The target was a DUF302 domain-containing protein.

Target sequence: MSYYFTKTIEANFEDAIEKVTQALKSEGFGVLTEIDVKETLKKKLDVDFKKYKILGACNPPYAYKALQAEDKIGTMLPCNVIVIEQEENKIEVAAVDPVASMQAIKNESLSPIAGEIQAKLRKVIDSL

Starting binder sequence: MKKYVMEVYVMKDEDDEDGVFFSIMVSEKEDPTKSVAMFGFLFSKDDREVLAFPLNSEDEELFEKLKEYAEKIALKIYEELQ

Predicted complex (target, then binder):
């Protein structure tokens, strides 16, 4: 059992970011935050790293319902989707599995919300 | 003047027979990965929750106009689904 859904696509890195952003939007997710890991490691540590971006994706109505059910769920929000250049023109996209990541939370009100988000993130990855 | 795209996503609330969820994203037409604003609406018979996120823009006047338009669109769709 994995804590993420993943797919490797044949694209350049910038086109993959655009594809993922559009796929997320089709399931109601906007990108709230992003971290360019390669750029950050170069600036802060002067280290060369592969192209790697972290996208913080939010579906606002579902995020709101989750926060109402469990106000500390914010420690696990937004849902992260990562984009990694594994080789030239081989881009791996992975999205968190919220059912797996929330196993430590003992709150039955979250189970249906987590399941809905899981289904949506699986569709995002499968559509790439 | 920059061109914007507003994308409206309508979802049924699985826990409320009368409930409808909206995700509305606004981006620049020239760069769809740059979100300008994002809105969430949770509408039902007894509830009208509005969530609004200014993102990659400091234009407060544009943001307020977009919020007003997004809410009107969401409300109109909600009424048609009743």
């Amino acid at each position: 059992m994995s804590y993420y859904f993943t797919k490797t696509i044949e694209a350049n890195f910038e086109d993959a970011i655009e594809k993922v952003t559009q796929a997320l939007k089709s399931e109601g997710f906007g990108v709230l935050t992003e971290i360019d890991v390669k750029e950050t490691l170069k600036k802060k540590l002067d280290v060369d790293f592969k192209k790697y971006k972290i996208l913080g994706a939010c579906n606002p109505p579902y995020a709101y319902k989750a926060l109402q059910a469990e106000d500390k769920i914010g420690t696990m929000l937004p849902c992260n989707v990562i984009v990694i250049e594994q080789e030239e023109n081989k881009i791996e996209v992975a999205a968190v599995d919220p059912v797996a990541s929330m196993q430590a939370i003992k709150n039955e009100s979250l189970s249906p919300i987590a399941g809905e988000i899981q289904a949506k993130l699986r569709k995002v990855i499968d559509s790439l | 003047m920059k061109k914007y795209v507003m994308e409206v996503y309508v979802m049924k609330d699985e826990d409320d027979e009368d409930g409808v969820f909206f995700s509305i994203m606004v981006s620049e037409k020239e760069d769809p990965t740059k979100s300008v604003a994002m809105f969430g609406f949770l509408f039902s018979k007894d509830d009208r929750e509005v969530l609004a996120f200014p993102l990659n823009s400091e234009d407060e006047e544009l943001f307020e106009k977009l919020k007003e338009y997004a809410e009107k669109i969401a409300l109109k769709i909600y009424e048609e689904l009743q």

All structures, and every verdict on whether binding rose, fell or held steady, were computed rather than measured.

## Trial 1: positions 13, 23 and 51

The starting design, the first template, received D to Y at position 13, S to N at position 23 and L to M at position 51. The variant was expected to be a far weaker binder, and it could not be placed reliably on the target. In the template, D13 formed a salt bridge with target K65, S23 hydrogen-bonded to the backbone of target G28, and L51 lay against target P60 and Y64. Losing the charge or crowding G28 might have mattered, but the effects could not be separated.

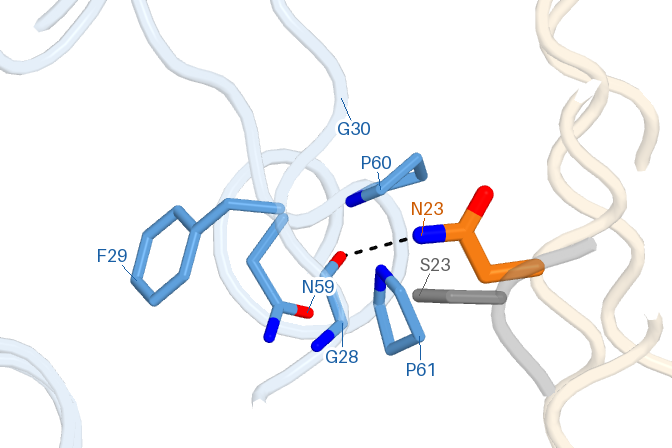
S to N at position 23 near target G28, N59 and P61, with the old side chain gray, the new one orange and the target's residues blue. Only one of the repeated predictions is pictured each time, with dashes for its possible hydrogen bonds; the text follows the consensus of the predictions, so the two can differ.

## Trial 2: position 13

Substituting D to E at loop position 13 gave what was expected to be a weaker binder, with an uncertain binding mode. Glutamate preserved the charge that had paired with target K65, so the contacts did not readily explain the decline.

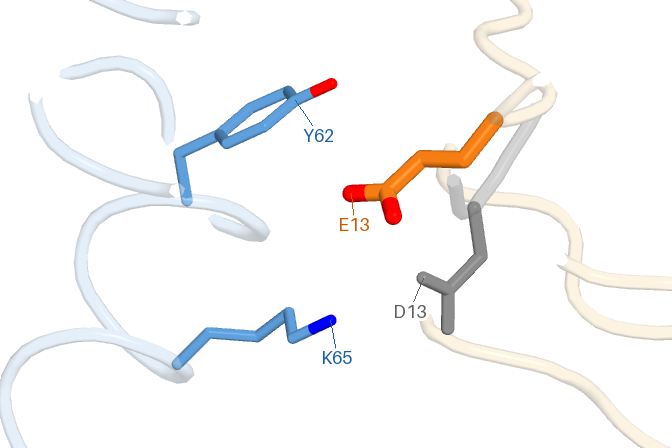
D to E at position 13, overlaid on the template's pose beside target Y62 and K65.

## Trial 3: position 21

With F to V at position 21, in the second strand, the design was expected to bind more weakly. The phenylalanine ring had spanned target P61, Y62 and K65, whereas valine reached only P61. A new hydrogen bond from binder S23 to target N59 apparently did not make up for the lost packing.

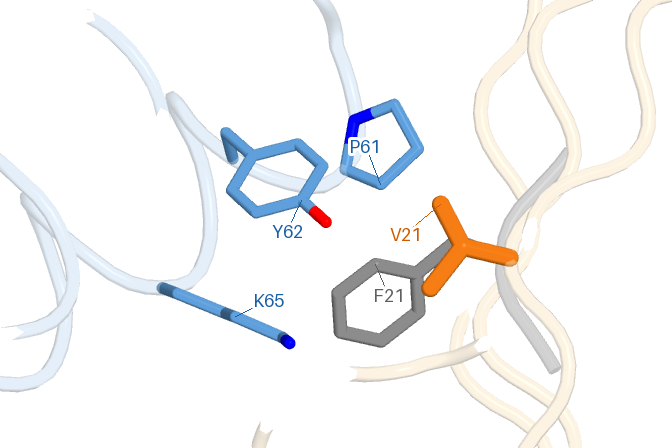
F to V at position 21, with target P61, Y62 and K65.

## Trial 4: positions 22, 41 and 42

This trial combined F to L at position 22, F to Y at position 41 and L to M at position 42. A weaker binder was predicted. Positions 22 and 41 only grazed target P61, before and after. Methionine 42 kept the leucine's contacts with target P61 and Y64 but lost K65, a possible cause, although the other substitutions could have disturbed the binder's own packing.

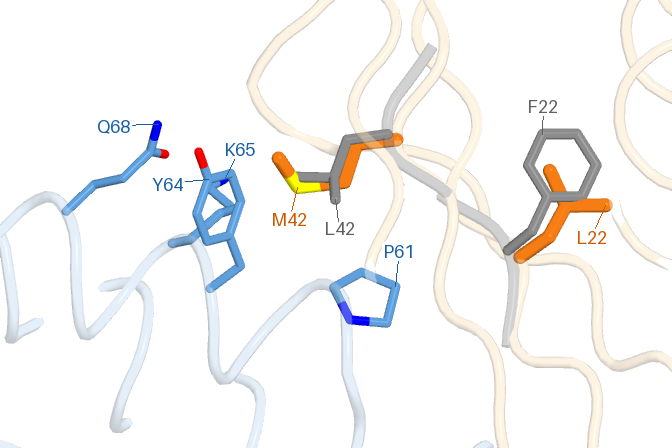
L to M at position 42 and F to L at position 22, with target P61, Y64 and K65.

## Trial 5: position 39

After F to Y at position 39, in the third strand, predicted binding was about the same. Either ring made only glancing contact with target P60, so the added hydroxyl probably had little to offer the interface. The template was retained.

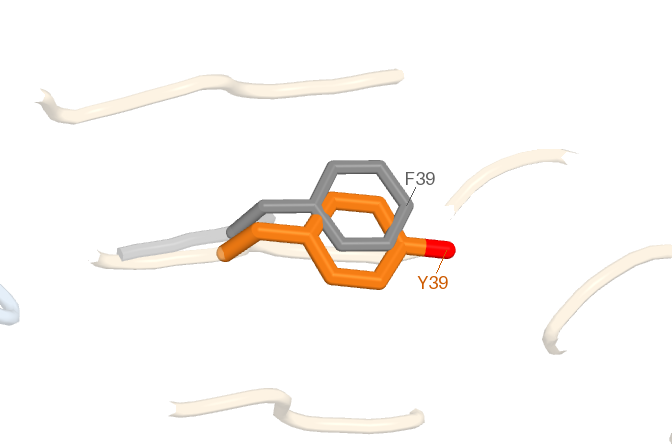
F to Y at position 39, with no target residue near enough to appear.

## Trial 6: positions 9, 42 and 49

Y to T at position 9, L to Y at position 42 and E to P at position 49 together produced an expected far weaker binder, for which no dependable complex emerged. Binder Y9 had rested on target K25, S26 and G28, L42 on P61, Y64 and K65, and E49 had hydrogen-bonded to Y64. Proline cannot make that side-chain bond and tends to disrupt strands, but it was only one suspect.

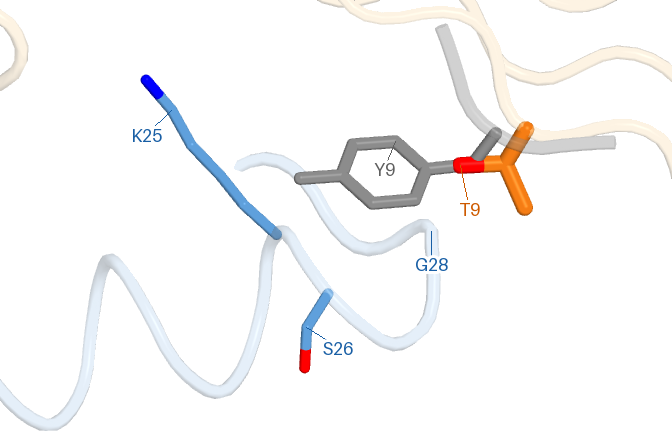
Y to T at position 9, with target K25, S26 and G28.

## Trial 7: positions 9, 32 and 53

The substitutions were Y to L at position 9, P to G at position 32 and F to A at position 53. Much weaker binding was expected, and the variant's placement was doubtful. Besides replacing Y9, they removed the proline that lay against target E18 and the ring that covered target L32 and P60. Reduced nonpolar contact and a looser loop were both plausible causes.

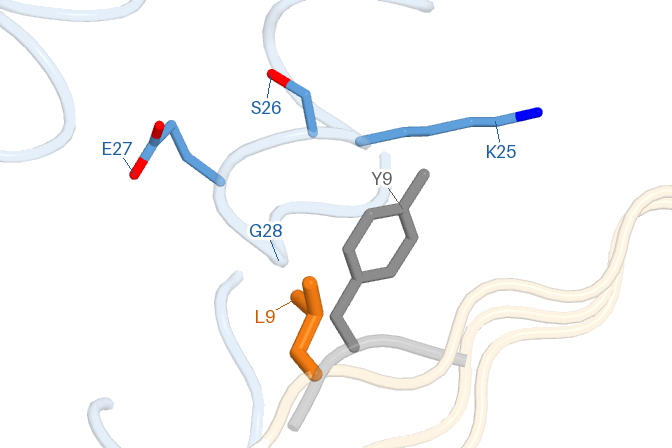
Y to L at position 9, superimposed on the template's pose near target K25, S26 and G28.

## Trial 8: position 23

S to A at position 23, in the second strand, was expected to make a weaker binder and left the docking uncertain. Alanine lacks the hydroxyl with which serine had engaged the backbone of target G28, suggesting that this hydrogen bond helped to locate the strand.

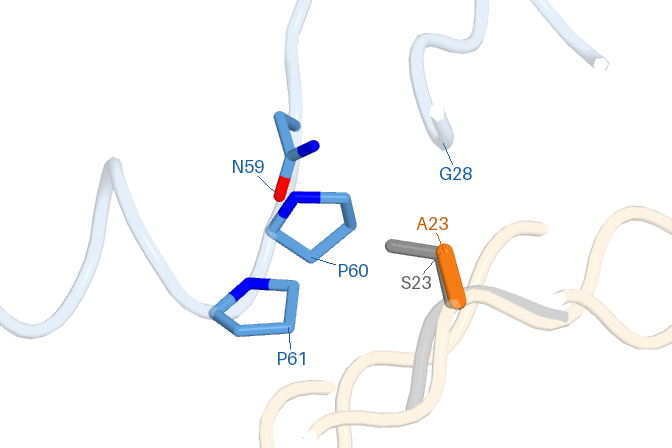
S to A at position 23, with target G28, N59, P60 and P61.

## Trial 9: position 38

A design carrying M to F at position 38 was expected to be a far weaker binder. No trustworthy pose was found. The methionine, in the third strand, had nestled among target G30, L32, C58 and P60, where a flexible chain probably fitted more easily than a broad, rigid ring.

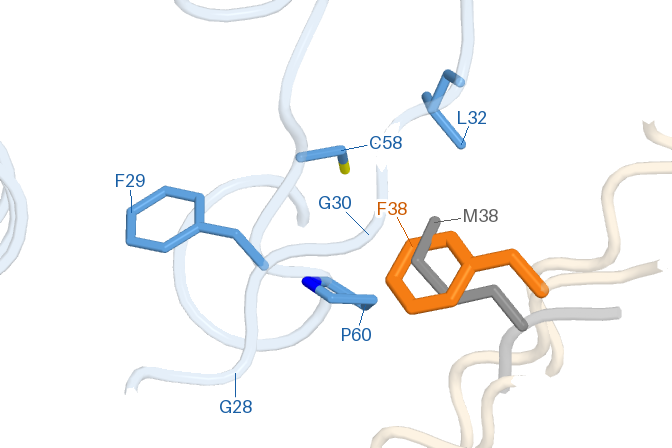
M to F at position 38, with target G30, L32, C58 and P60.

## Trial 10: position 25

M to I at position 25, in the second strand, yielded an expected stronger binder, which became the template. Methionine had touched target K25 and G28; isoleucine kept K25 and exchanged G28 for F29 and G30. Binder Y9 also gained a hydrogen bond to the backbone of target K25. The branched, nonpolar side chain may have suited both its own strand and this glycine-rich surface.

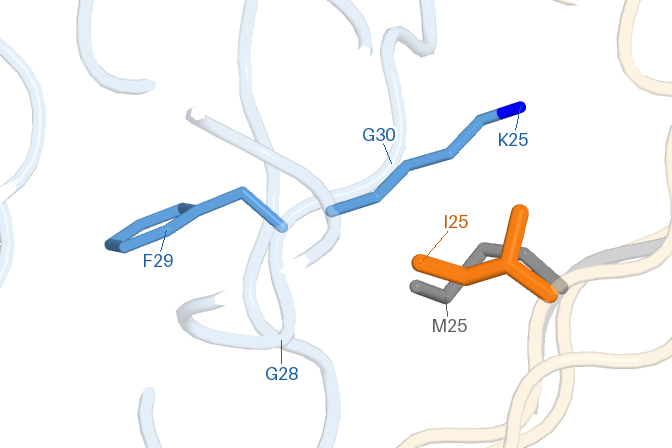
M to I at position 25, with target K25, G28, F29 and G30.

## Trial 11: position 49

The new template received E to F at position 49, in the fourth strand, and was then expected to bind far more weakly. The ring still met target Y64 but could not hydrogen-bond to it, and binder L42 lost contact with target P61 and K65. Salt bridges gained from binder D13 and D15 to target K65 apparently did not compensate. Y64 seemed to need a polar partner here.

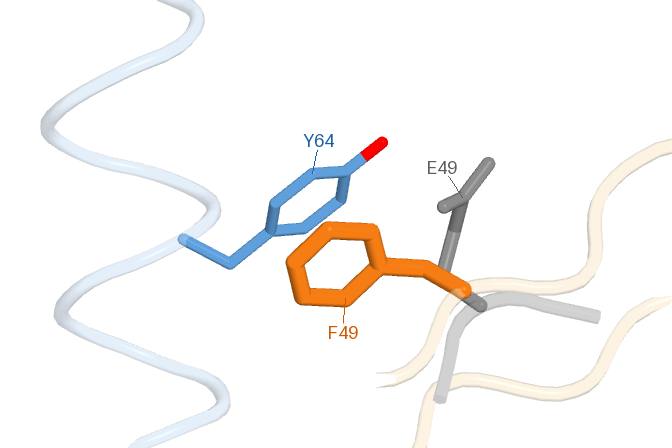
E to F at position 49, with target Y64.

## Trial 12: position 25

For I to R at position 25, the expectation was a much weaker binder, with no reliable arrangement on the target. Isoleucine had fitted against target K25, F29 and G30. Arginine would have brought a long, positive side chain into close packing beside a lysine, probably a poor match in both shape and charge.

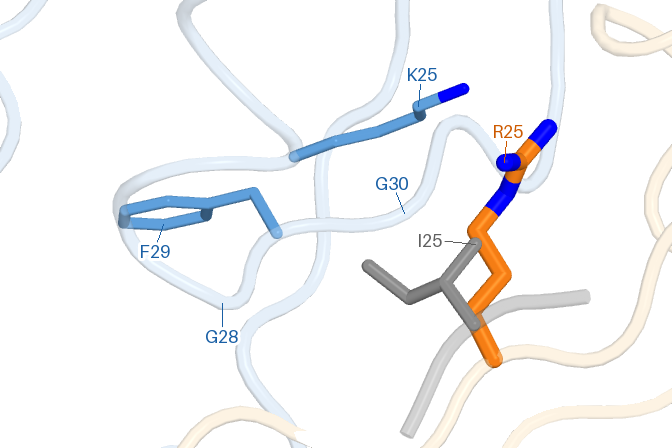
I to R at position 25, with target K25, F29 and G30.

## Trial 13: position 9

Y to V at position 9, in the first strand, was expected to give a stronger binder and was carried forward. Valine touched only target G28, giving up the tyrosine's packing on K25 and S26 and its hydrogen bond to the K25 backbone. Binder E7 gained packing against target K25, while F53 lost target P60. These contacts did not clearly explain the gain. The earlier threonine and leucine at this position had come with other substitutions, so neither offered a clean comparison.

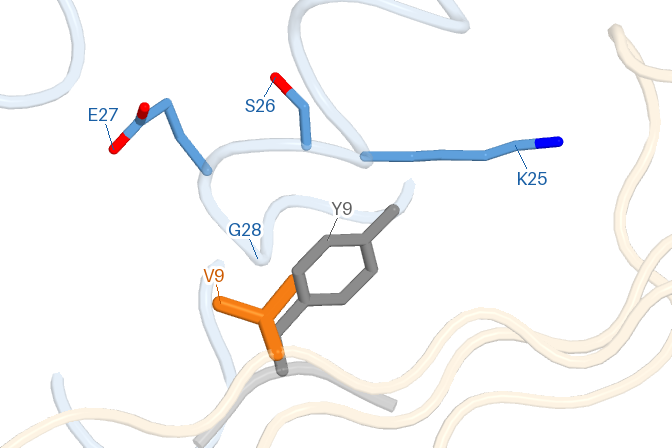
Y to V at position 9, with target K25, S26 and G28.

## Trial 14: positions 12, 23 and 39

Combining K to V at position 12, S to A at position 23 and F to L at position 39 gave an expected far weaker binder whose pose was unresolved. Binder K12 and F39 had merely brushed target Y62 and P60, respectively. Alanine 23 again removed the hydroxyl that bonded to target G28. It had been unfavorable alone in trial 8 and probably contributed here.

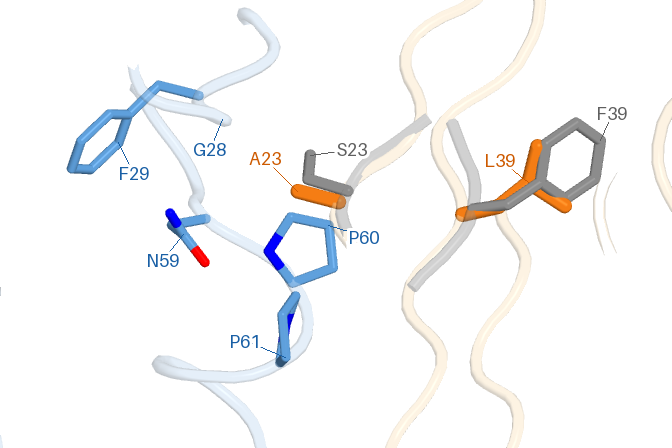
S to A at position 23 and F to L at position 39, with target G28, P60 and P61.

## Trial 15: positions 14, 32 and 39

With E to H at position 14, P to T at position 32 and F to A at position 39, predicted binding fell sharply. Histidine replaced a like-charge approach to target E116 with a hydrogen bond and packing. Threonine traded packing on target E18 for a hydrogen bond to Q22, keeping the backbone bond to K25. Binder M38 gained target V31, and L51 lost target P60.

These largely agreeable contacts did not account for the result. Position 39 remained marginal to the interface, but removing its ring might have undermined the binder's fold.

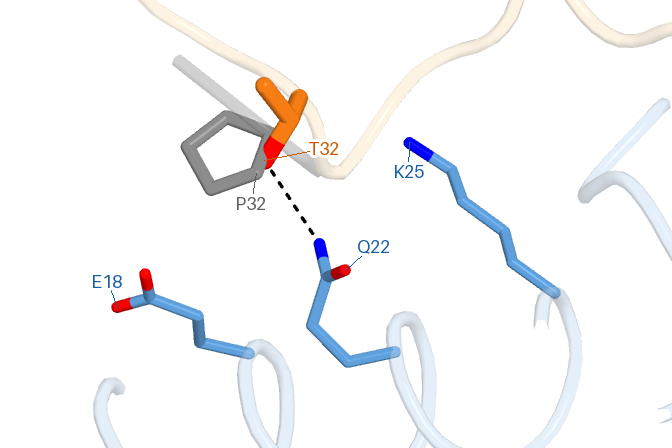
P to T at position 32, with target E18, Q22 and K25.

## Trial 16: positions 32, 51 and 55

The template received P to E at position 32, L to F at position 51 and L to V at position 55. It was expected to be a stronger binder, and all three substitutions were kept. Glutamate gave up target E18, hydrogen-bonded to Q22 and preserved the backbone bond to K25. Phenylalanine covered target P60 and Y64, as leucine had, and valine settled against target L32, which leucine had only skimmed.

Elsewhere, binder E14, S23 and I25 gained packing on target E116, P61 and P60, respectively, while binder I25 lost target K25 and T33 lost target I17. Closer nonpolar packing may have helped, but no substitution could be credited alone. The bond to Q22 had also appeared in trial 15, so it did not guarantee improvement.

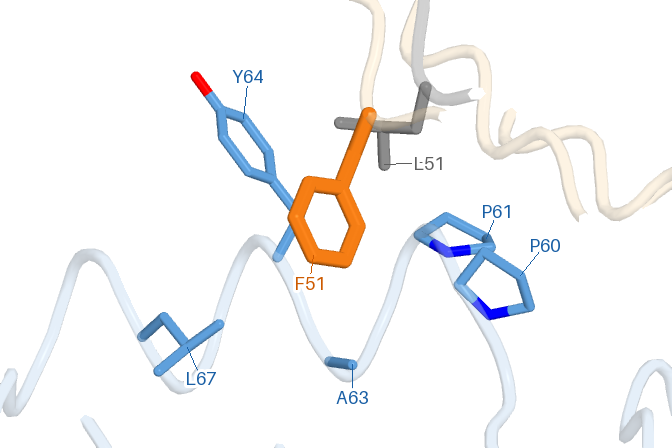
L to F at position 51, with target P60, Y64 and L67.

## What the predictions favored

The best design came from trial 16 and differed from the start by V9, I25, E32, F51 and V55. It had a confidently modelled interface and was expected to be a far stronger binder than the starting design.

Final binder sequence: MKKYVMEVVVMKDEDDEDGVFFSIIVSEKEDETKSVAMFGFLFSKDDREVFAFPVNSEDEELFEKLKEYAEKIALKIYEELQ

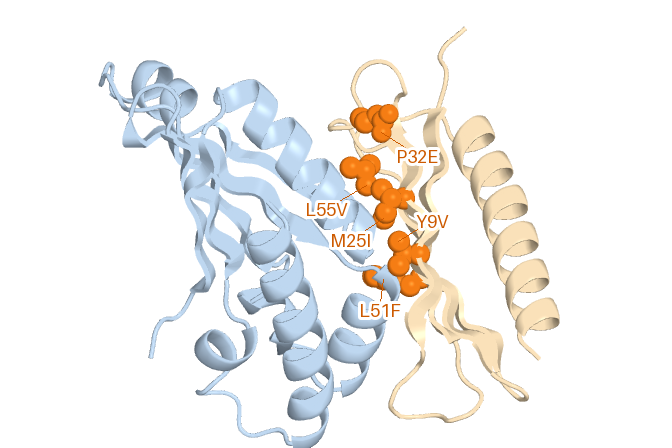
The final complex, with the target pale blue, the binder pale orange and side chains that differ from the start as orange spheres.

The predictions favored nonpolar strand residues fitted to target G28 through L32 and P60 through K65. These included compact V9 and I25 near the glycines, flexible M38 beside L32 and C58, and a large ring at position 21 across P61, Y62 and K65. Binder L42, F51, F53 and V55 completed this surface, although none was tested alone.

The favored polar partners were a small hydroxyl side chain at position 23 for the target G28 backbone and glutamate at position 49 for target Y64 and Q68. Binder E7, S27 and the backbone of E32 engaged target K25. Aspartate was preferred to glutamate at position 13, and position 39 tolerated either phenylalanine or tyrosine.

The predictions argued most strongly against arginine at position 25 and phenylalanine at 38 or 49, and also against shrinking F21 or removing the hydroxyl of S23.